A glutamate on a loop of the target, D,D-heptose 1,7-bisphosphate phosphatase from a Patescibacteria bacterium, meets both CDR1 and CDR2 of the nanobody considered here. All structures are computed, and every effect reflects how a structure predictor rates the interface, with nothing measured. Residues are numbered sequentially along each chain, not by an antibody scheme.

Target: MKYLLLDRDGTINIEKEYLSNPDQLEFCTGAVDGLKKLSDAGYIFFIVTNQSGIGHGIFTREDFNKCMNRLYEMLDKEGIKIESAEFCPHHRGQQCNCRKPMIGMWESLKQKYPELEPKECVMVGDKDTDVILGKNIGCTTFRILSKKWPNEERGDYLVEGLNEVADILLNL

Starting nanobody: EVQLVESGGGLVQAGGSLGLSCSASGLIFYKQNVGWYRQAPGKQREFVARIFRTGRTAYADTVKGRFTISRDNAKNTVYLQMNSLKPEDTAVYYCSSIDIFNGEYWGQGTLVTVSS

In silico complex, binder last:
């Protein structure tokens, strides 16, 4: 395993539905600890995130970019680097191929990084669609247990946070 | 304005070595994932090597053990050291940069010819 495909909201930072204010970003419990361990072990991180707030007109692409910049700053202070992010901006009712669990964000990432192979990738998220995306790609799946979202898709592993993902991947 | 400029291409005999450079301007270099690609006449462009902003590297199977990618953030430059060159390595070599928002930039390329 070499690569993590990470959901953002509810996986790295606390879910705050249509988050658009960078000052509201807070790390999930165990996220920094888990990502530090995985980074020290040589894992490379990418974000894949649904951002339908853009398509619904709730916030702008600029608002999303400000939140991403703030998240990168917070992670950099902890010594954690995300290599890049894919996002789906579309309205929830809009037909597209990029909103998870569709694989369009993976296809875009694979086009930019042809070296990515599903067998070397891990998908981590707190929603059923994250697990289904990972299955559609053919990669190992970690489901973060959610108190907010249905937990019907449990993945190859069911965990409570990124610290447990790190413990499992590193045999701790 | 973003510019990526490759240099170091040329003619070299099989078994020889050549070093390529990619100089970047107009971007925040230490935030870039930089790759080398190549395109032989009549063929599709193919991945050669990448150096991530973390310093981690990846190589195409066809070049592993022969090519080494490295970066110098102080000089805004990425290098590709190519050893044990084969005629099959003949191509135009392109530098590519991807930022953390998936903005993608390309150089104009430098020709490498490996004679038998």
């Amino acid at each position: 395993m070499k690569y993590l495909l990470l959901d953002r909201d509810g996986t790295i930072n606390i879910e705050k539905e249509y988050l658009s204010n960078p000052d509201q970003l807070e790390f999930c419990t165990g996220a920094v600890d888990g990502l530090k361990k995985l980074s020290d072990a040589g894992y490379i991180f990418f974000i894949v995130t649904n951002q339908s707030g853009i398509g619904h007109g709730i916030f702008t692409r600029e608002d999303f970019n400000k939140c991403m910049n703030r998240l990168y700053e917070m992670l950099d202070k902890e010594g954690i680097k995300i290599e890049s992010a894919e996002f789906c901006p579309h309205h929830r009712g809009q037909q597209c191929n990029c909103r998870k669990p569709m694989i369009g964000m993976w296809e875009s990432l694979k086009q930019k990084y042809p070296e990515l192979e599903p067998k070397e990738c891990v998908m981590v998220g707190d929603k059923d669609t994250d697990v289904i995306l990972g299955k559609n790609i053919g990669c190992t799946t970690f489901r973060i247990l959610s108190k907010k979202w249905p937990n019907e898709e449990r993945g190859d592993y069911l965990v409570e946070g990124l610290n447990e993902v790190a413990d499992i991947l590193l045999n701790l | 304005e973003v510019q990526l400029v490759e240099s170091g291409g040329g003619l070299v005999q099989a078994g020889g070595s050549l070093g390529l450079s990619c100089s970047a301007s107009g971007l925040i270099f230490y935030k870039q994932n930089v790759g080398w690609y190549r395109q032989a006449p009549g063929k599709q462009r193919e991945f050669v090597a990448r150096i991530f902003r973390t310093g981690r590297t990846a190589y195409a199977d066809t070049v592993k053990g022969r090519f080494t990618i490295s970066r110098d953030n102080a000089k805004n430059t990425v290098y590709l050291q190519m050893n044990s060159l084969k005629p099959e390595d003949t191509a135009v070599y392109y530098c590519s940069s991807i930022d953390i928002f998936n903005g993608e930039y390309w150089g104009q390329g430098t020709l490498v010819t490996v004679s038998s």

That glutamate is E83. On one side of it, CDR3 lies along target Y72 and S84 to E86. On the other, CDR2 and framework residues Y37 and F47 meet the target stretch from K112 to E115. Each trial edits the working design, meaning the best nanobody so far.

The first trial, I100->L/E104->Q, alters CDR3. I100 rests against target Y72 and hydrogen-bonds through its backbone to Y72 and A85, while E104 only grazes Q111 and K112. The pair ranks far better and is kept. L100 preserves the same contacts, and Q104 settles against K112. Leucine may fit better, or the neutral amide may be easier to bury, but the two effects cannot be separated.

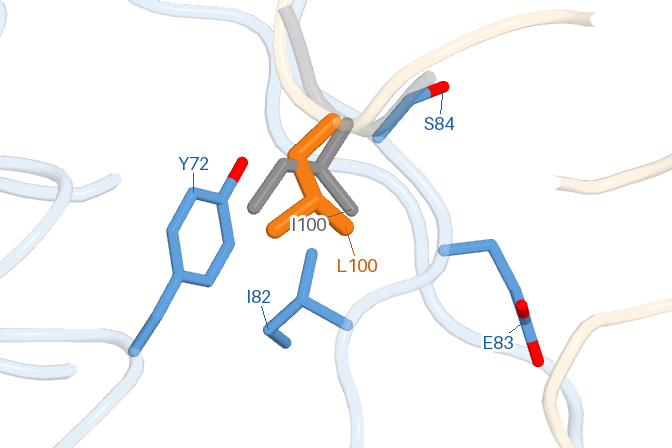
I100->L beside target Y72 and I82 to S84, with the old side chain gray, the new one orange and target residues blue. The close-ups each come from a single predicted structure, whose polar contacts are dashed; the text goes by what most predictions agree on, which may be fewer bonds.

F101->I replaces a CDR3 ring lying across target helix residues N65, M68, N69 and Y72. Computed binding goes down, so F101 stays. Isoleucine reaches F87 but leaves N65 and N69, and binder N102 loses hydrogen bonds to S84, A85 and E86. The flat ring probably helps position the whole loop.

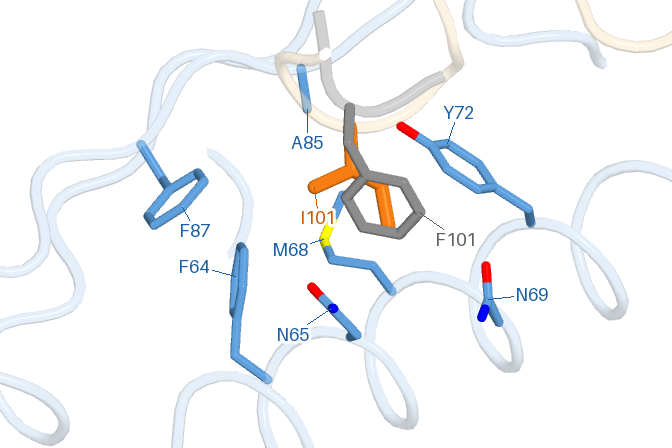
F101->I among target N65, M68, N69, Y72 and F87.

In CDR2, F52->Y adds a hydroxyl to a ring touching target I44, E83 and Y113. The variant is a better predicted binder and becomes the working design. Tyrosine retains those contacts and adds a hydrogen bond to E115, the likely source of the gain.

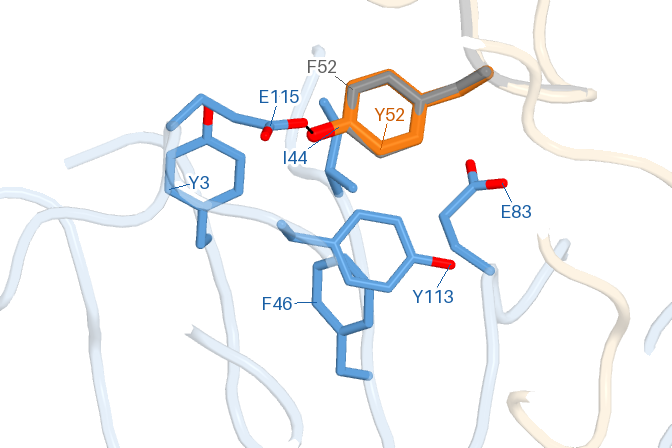
F52->Y with target I44, E83, Y113 and E115.

N33->H/L100->W changes both a CDR1 residue hydrogen-bonded to target Y113 and the E83 backbone, and the leucine beside Y72 and A85. It ranks far worse and is dropped. H33 bonds to E83 but no longer to Y113; W100 still touches Y72 but loses its backbone bonds to Y72 and A85. Tryptophan's bulk may displace the loop, although neither edit is tested alone.

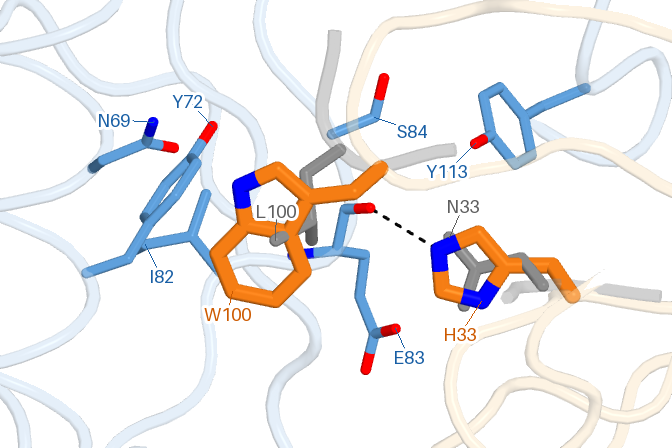
N33->H/L100->W near target Y72, E83 and Y113.

N102->S shortens a CDR3 residue that hydrogen-bonds to target S84, E86, K112 and the A85 backbone. The edit is predicted to improve binding and is carried forward. Serine makes the same hydrogen bonds, which suggests that a smaller polar group fits this strand more comfortably.

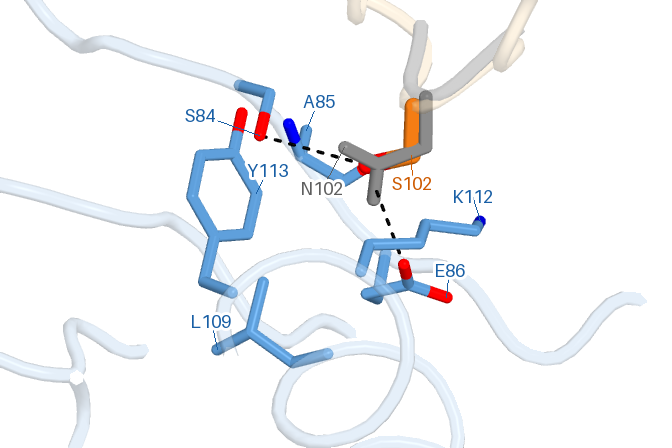
N102->S beside target S84, A85, E86 and K112.

R56->K exchanges cations in CDR2, where arginine touches target G42 and I44 and bonds to the S39 backbone. The ranking hardly moves, and R56 remains. Lysine keeps the G42 and I44 contacts without the hydrogen bond, so that bond appears dispensable.

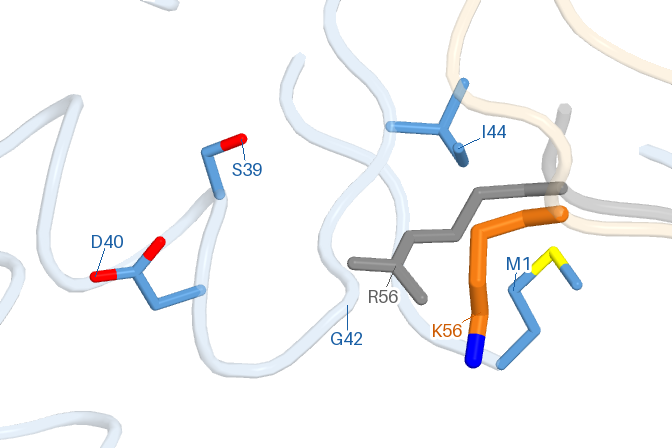
R56->K near target S39, G42 and I44.

D99->G removes a CDR3 side chain that only brushes target E83 and S84. Computed binding is about the same, and the edit is not adopted. Glycine is equally peripheral, and the accompanying loss of binder S102's bond to S84 seems to cost little.

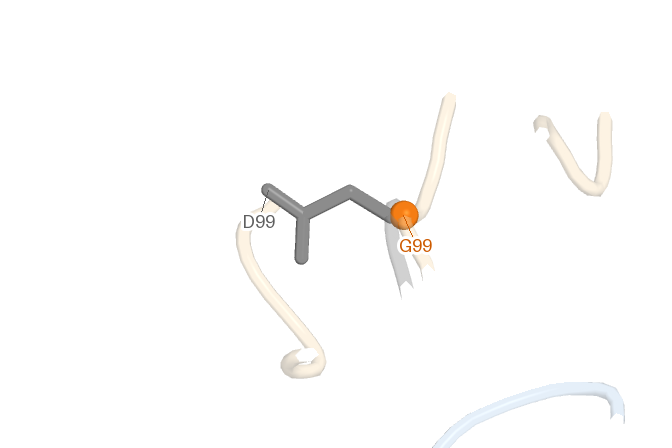
D99->G, with no target residue near enough to draw.

S102->Y puts a ring in place of the serine bonded to target S84, A85, E86 and K112. The result is a much poorer predicted binder, and serine stays. Tyrosine finds no stable contact, and binder L100 loses its bond to Y72. The ring is probably too large for the space.

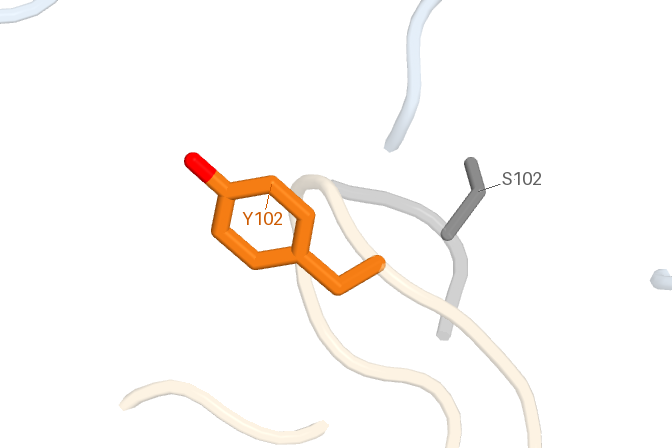
S102->Y, with the old binder laid onto the new pose and no target residue near enough to draw.

R53->I replaces a CDR2 arginine that forms a salt bridge with target D76 and hydrogen bonds with I82 and E83, while lying near the like charge of K81. The edit is computed to be favorable and joins the working design. Isoleucine lies against K81 and E83, and binder Y52 gains a bond to target Y3. Relief of repulsion and the rearranged contacts plausibly outweigh the lost salt bridge.

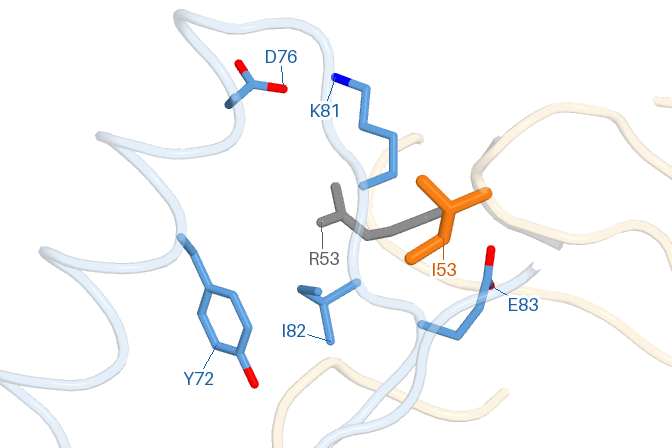
R53->I with target D76, K81, I82 and E83.

Y52->S removes the ring that contacts target I44, E83 and Y113 and whose hydroxyl bonds to Y3 and E115. Computed binding falls sharply, so Y52 is retained. Serine only grazes E83. A hydroxyl apparently helps here only with a ring to fill the space and carry it to its partners.

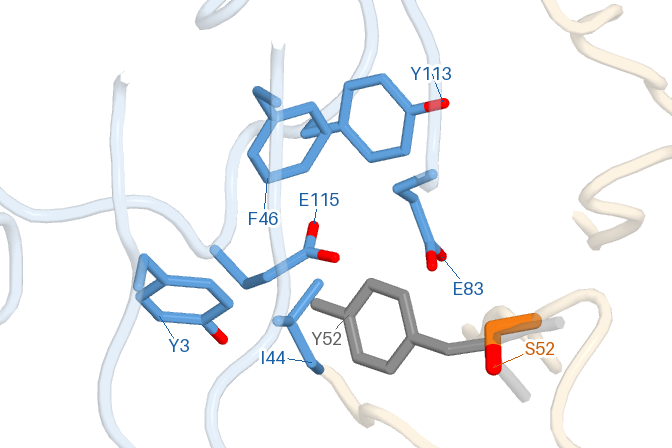
Y52->S among target Y3, I44, E83, Y113 and E115.

R56->K is tried on the current working design, where arginine bonds to the target D40 backbone and touches G42 and I44. It ranks about level, leaving R56 in place. Lysine contacts M1, G42 and I44, and either long cation seems adequate.

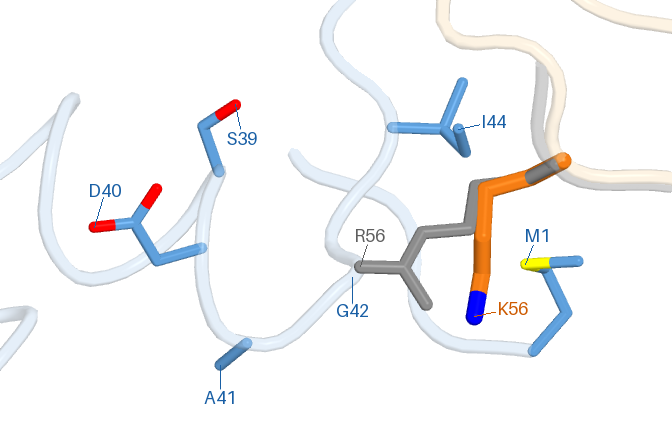
R56->K beside target M1, D40, G42 and I44.

I53->Y enlarges the residue lying against target K81 and E83. This is predicted to impair binding severely and is discarded. Tyrosine gains contact with I82, but its backbone bond to E83 disappears, as does the bond from binder Y52 to target Y3. Removing the charge is thus probably not enough: the side chain must also be compact.

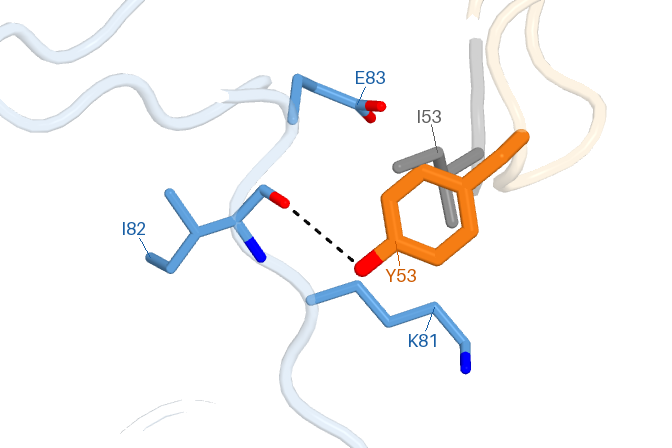
I53->Y against target K81, I82 and E83.

N33->G deletes the amide that hydrogen-bonds to target E83 and Y113. Predicted binding is essentially unchanged, and N33 stays. Glycine scarcely reaches E83, but binder D99 and S102 gain backbone bonds to S84, which may compensate.

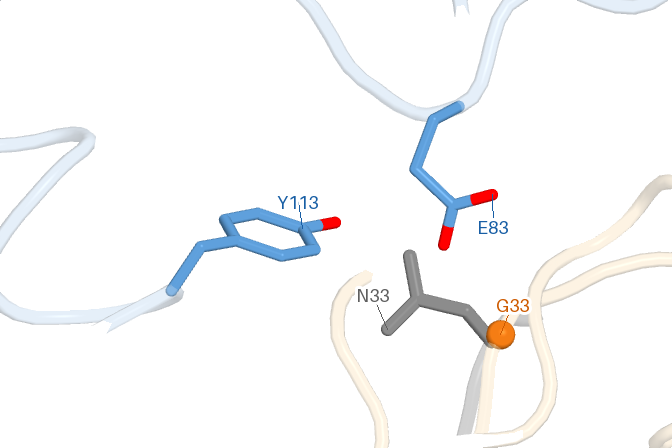
N33->G near target E83 and Y113.

Y30->S/N33->G removes the same amide along with a CDR1 ring that has no lasting target contact. This too ranks about the same and is not kept. S30 stays clear of the target, while G33 bonds to E83 through its backbone. Neither original side chain seems essential.

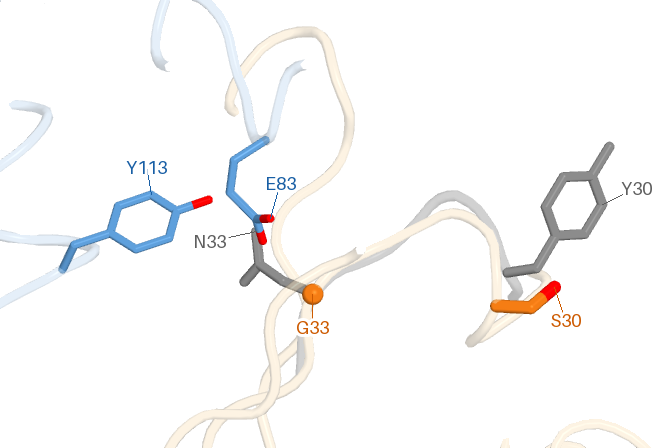
Y30->S/N33->G with target E83 and Y113.

S102->Y is tried with I53 present, where serine bonds to target A85 and E86 and touches K112. The variant ranks worse and is set aside. Tyrosine again has no stable partner, and binder L100 loses its backbone bonds to Y72 and A85, consistent with crowding of the loop.

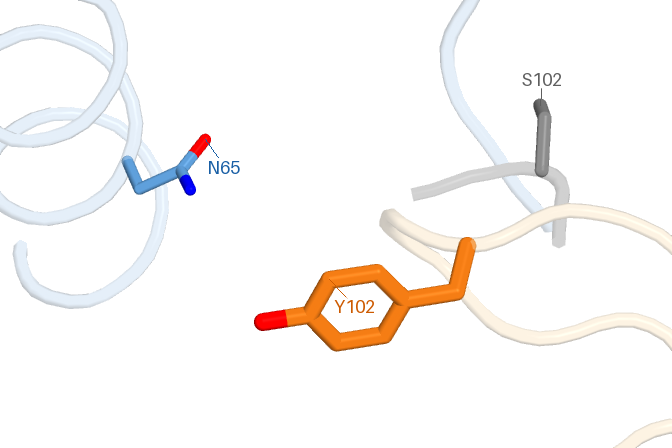
S102->Y near target N65, with the old binder laid onto the new pose.

N33->D turns the amide bonded to target E83 and Y113 into a carboxylate. The edit is computed to be strongly unfavorable and is rejected. Aspartate keeps the Y113 bond but places a negative charge beside E83. Since glycine is tolerated, repulsion is a likelier cause than the missing hydrogen bond.

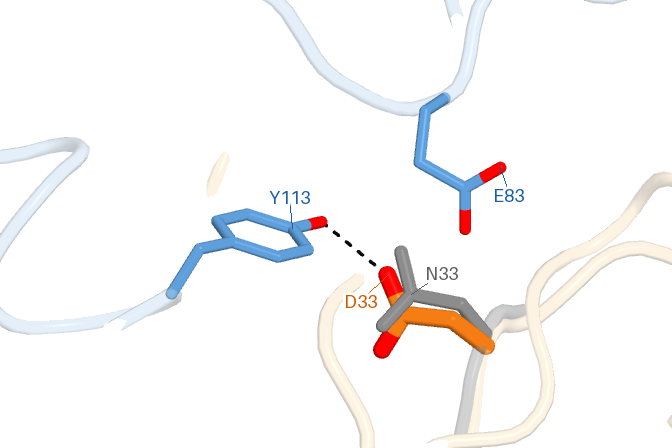
N33->D beside target E83 and Y113.

K31->N/R56->K changes a CDR1 lysine without persistent contacts and the arginine beside target D40, G42 and I44. Computed binding holds about level, and the working design stands. N31 makes no stable contact and K56 still touches G42 and I44, so the interface appears little disturbed.

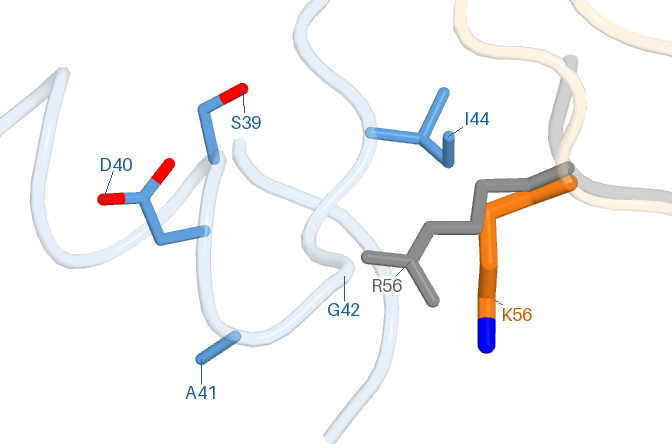
R56->K with target D40, G42 and I44.

R50->E reverses the charge of a CDR2 residue that forms a salt bridge with target E115, bonds to the K112 backbone and rests on Y113. It ranks far worse, and R50 is kept. The variant cannot be placed reliably on the target, so its contacts are unknown, though repulsion from E115 is a reasonable inference.

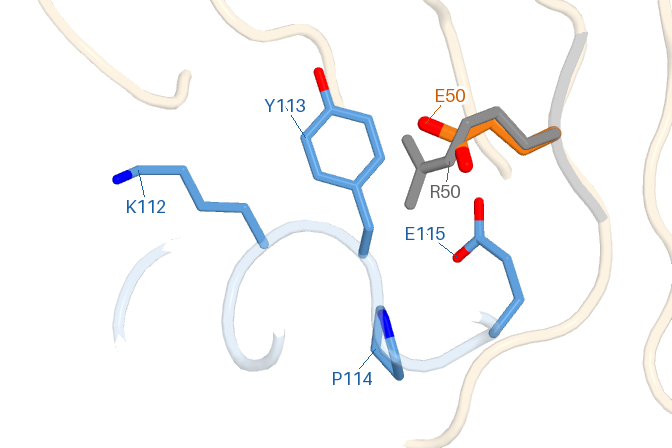
R50->E near target K112 to E115, with the variant laid onto the earlier design's pose.

The best design overall carries F52->Y/R53->I/I100->L/N102->S/E104->Q. It ranks far better than the start, and its interface is predicted with confidence.

Final nanobody: EVQLVESGGGLVQAGGSLGLSCSASGLIFYKQNVGWYRQAPGKQREFVARIYITGRTAYADTVKGRFTISRDNAKNTVYLQMNSLKPEDTAVYYCSSIDLFSGQYWGQGTLVTVSS

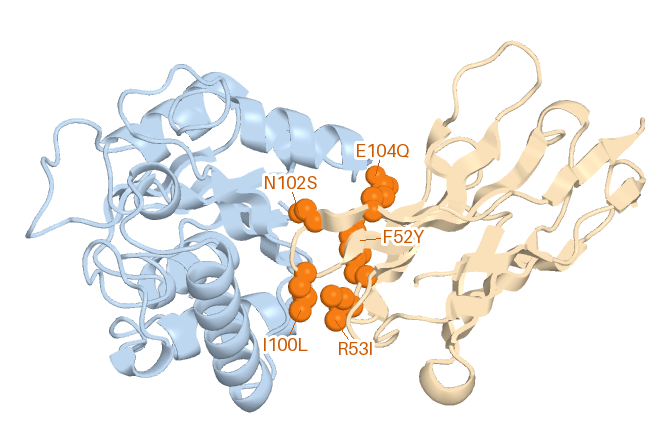
The final complex, with the target pale blue, the binder pale orange and side chains that differ from the start as orange spheres.

The predictions favor a binder that holds this target mainly through CDR2 and CDR3, supported by framework Y37 and F47 against target P114. In CDR2 they favor arginine at 50 opposite target E115, tyrosine at 52 to combine ring contacts with hydrogen bonds, and a compact hydrophobic residue at 53 beside target K81. In CDR3 they favor phenylalanine at 101 on the helix and a small polar residue at 102 against the strand. Leucine at 100, with its backbone bonded to target Y72 and A85, and glutamine at 104 are supported as a pair. Binder positions 30, 31, 56 and 99 tolerate the replacements tried, and 33 accepts glycine. The changes to avoid are negative charge at 33 or 50, loss of the ring at 52 or 101, and bulky aromatics at 53, 102 and possibly 100.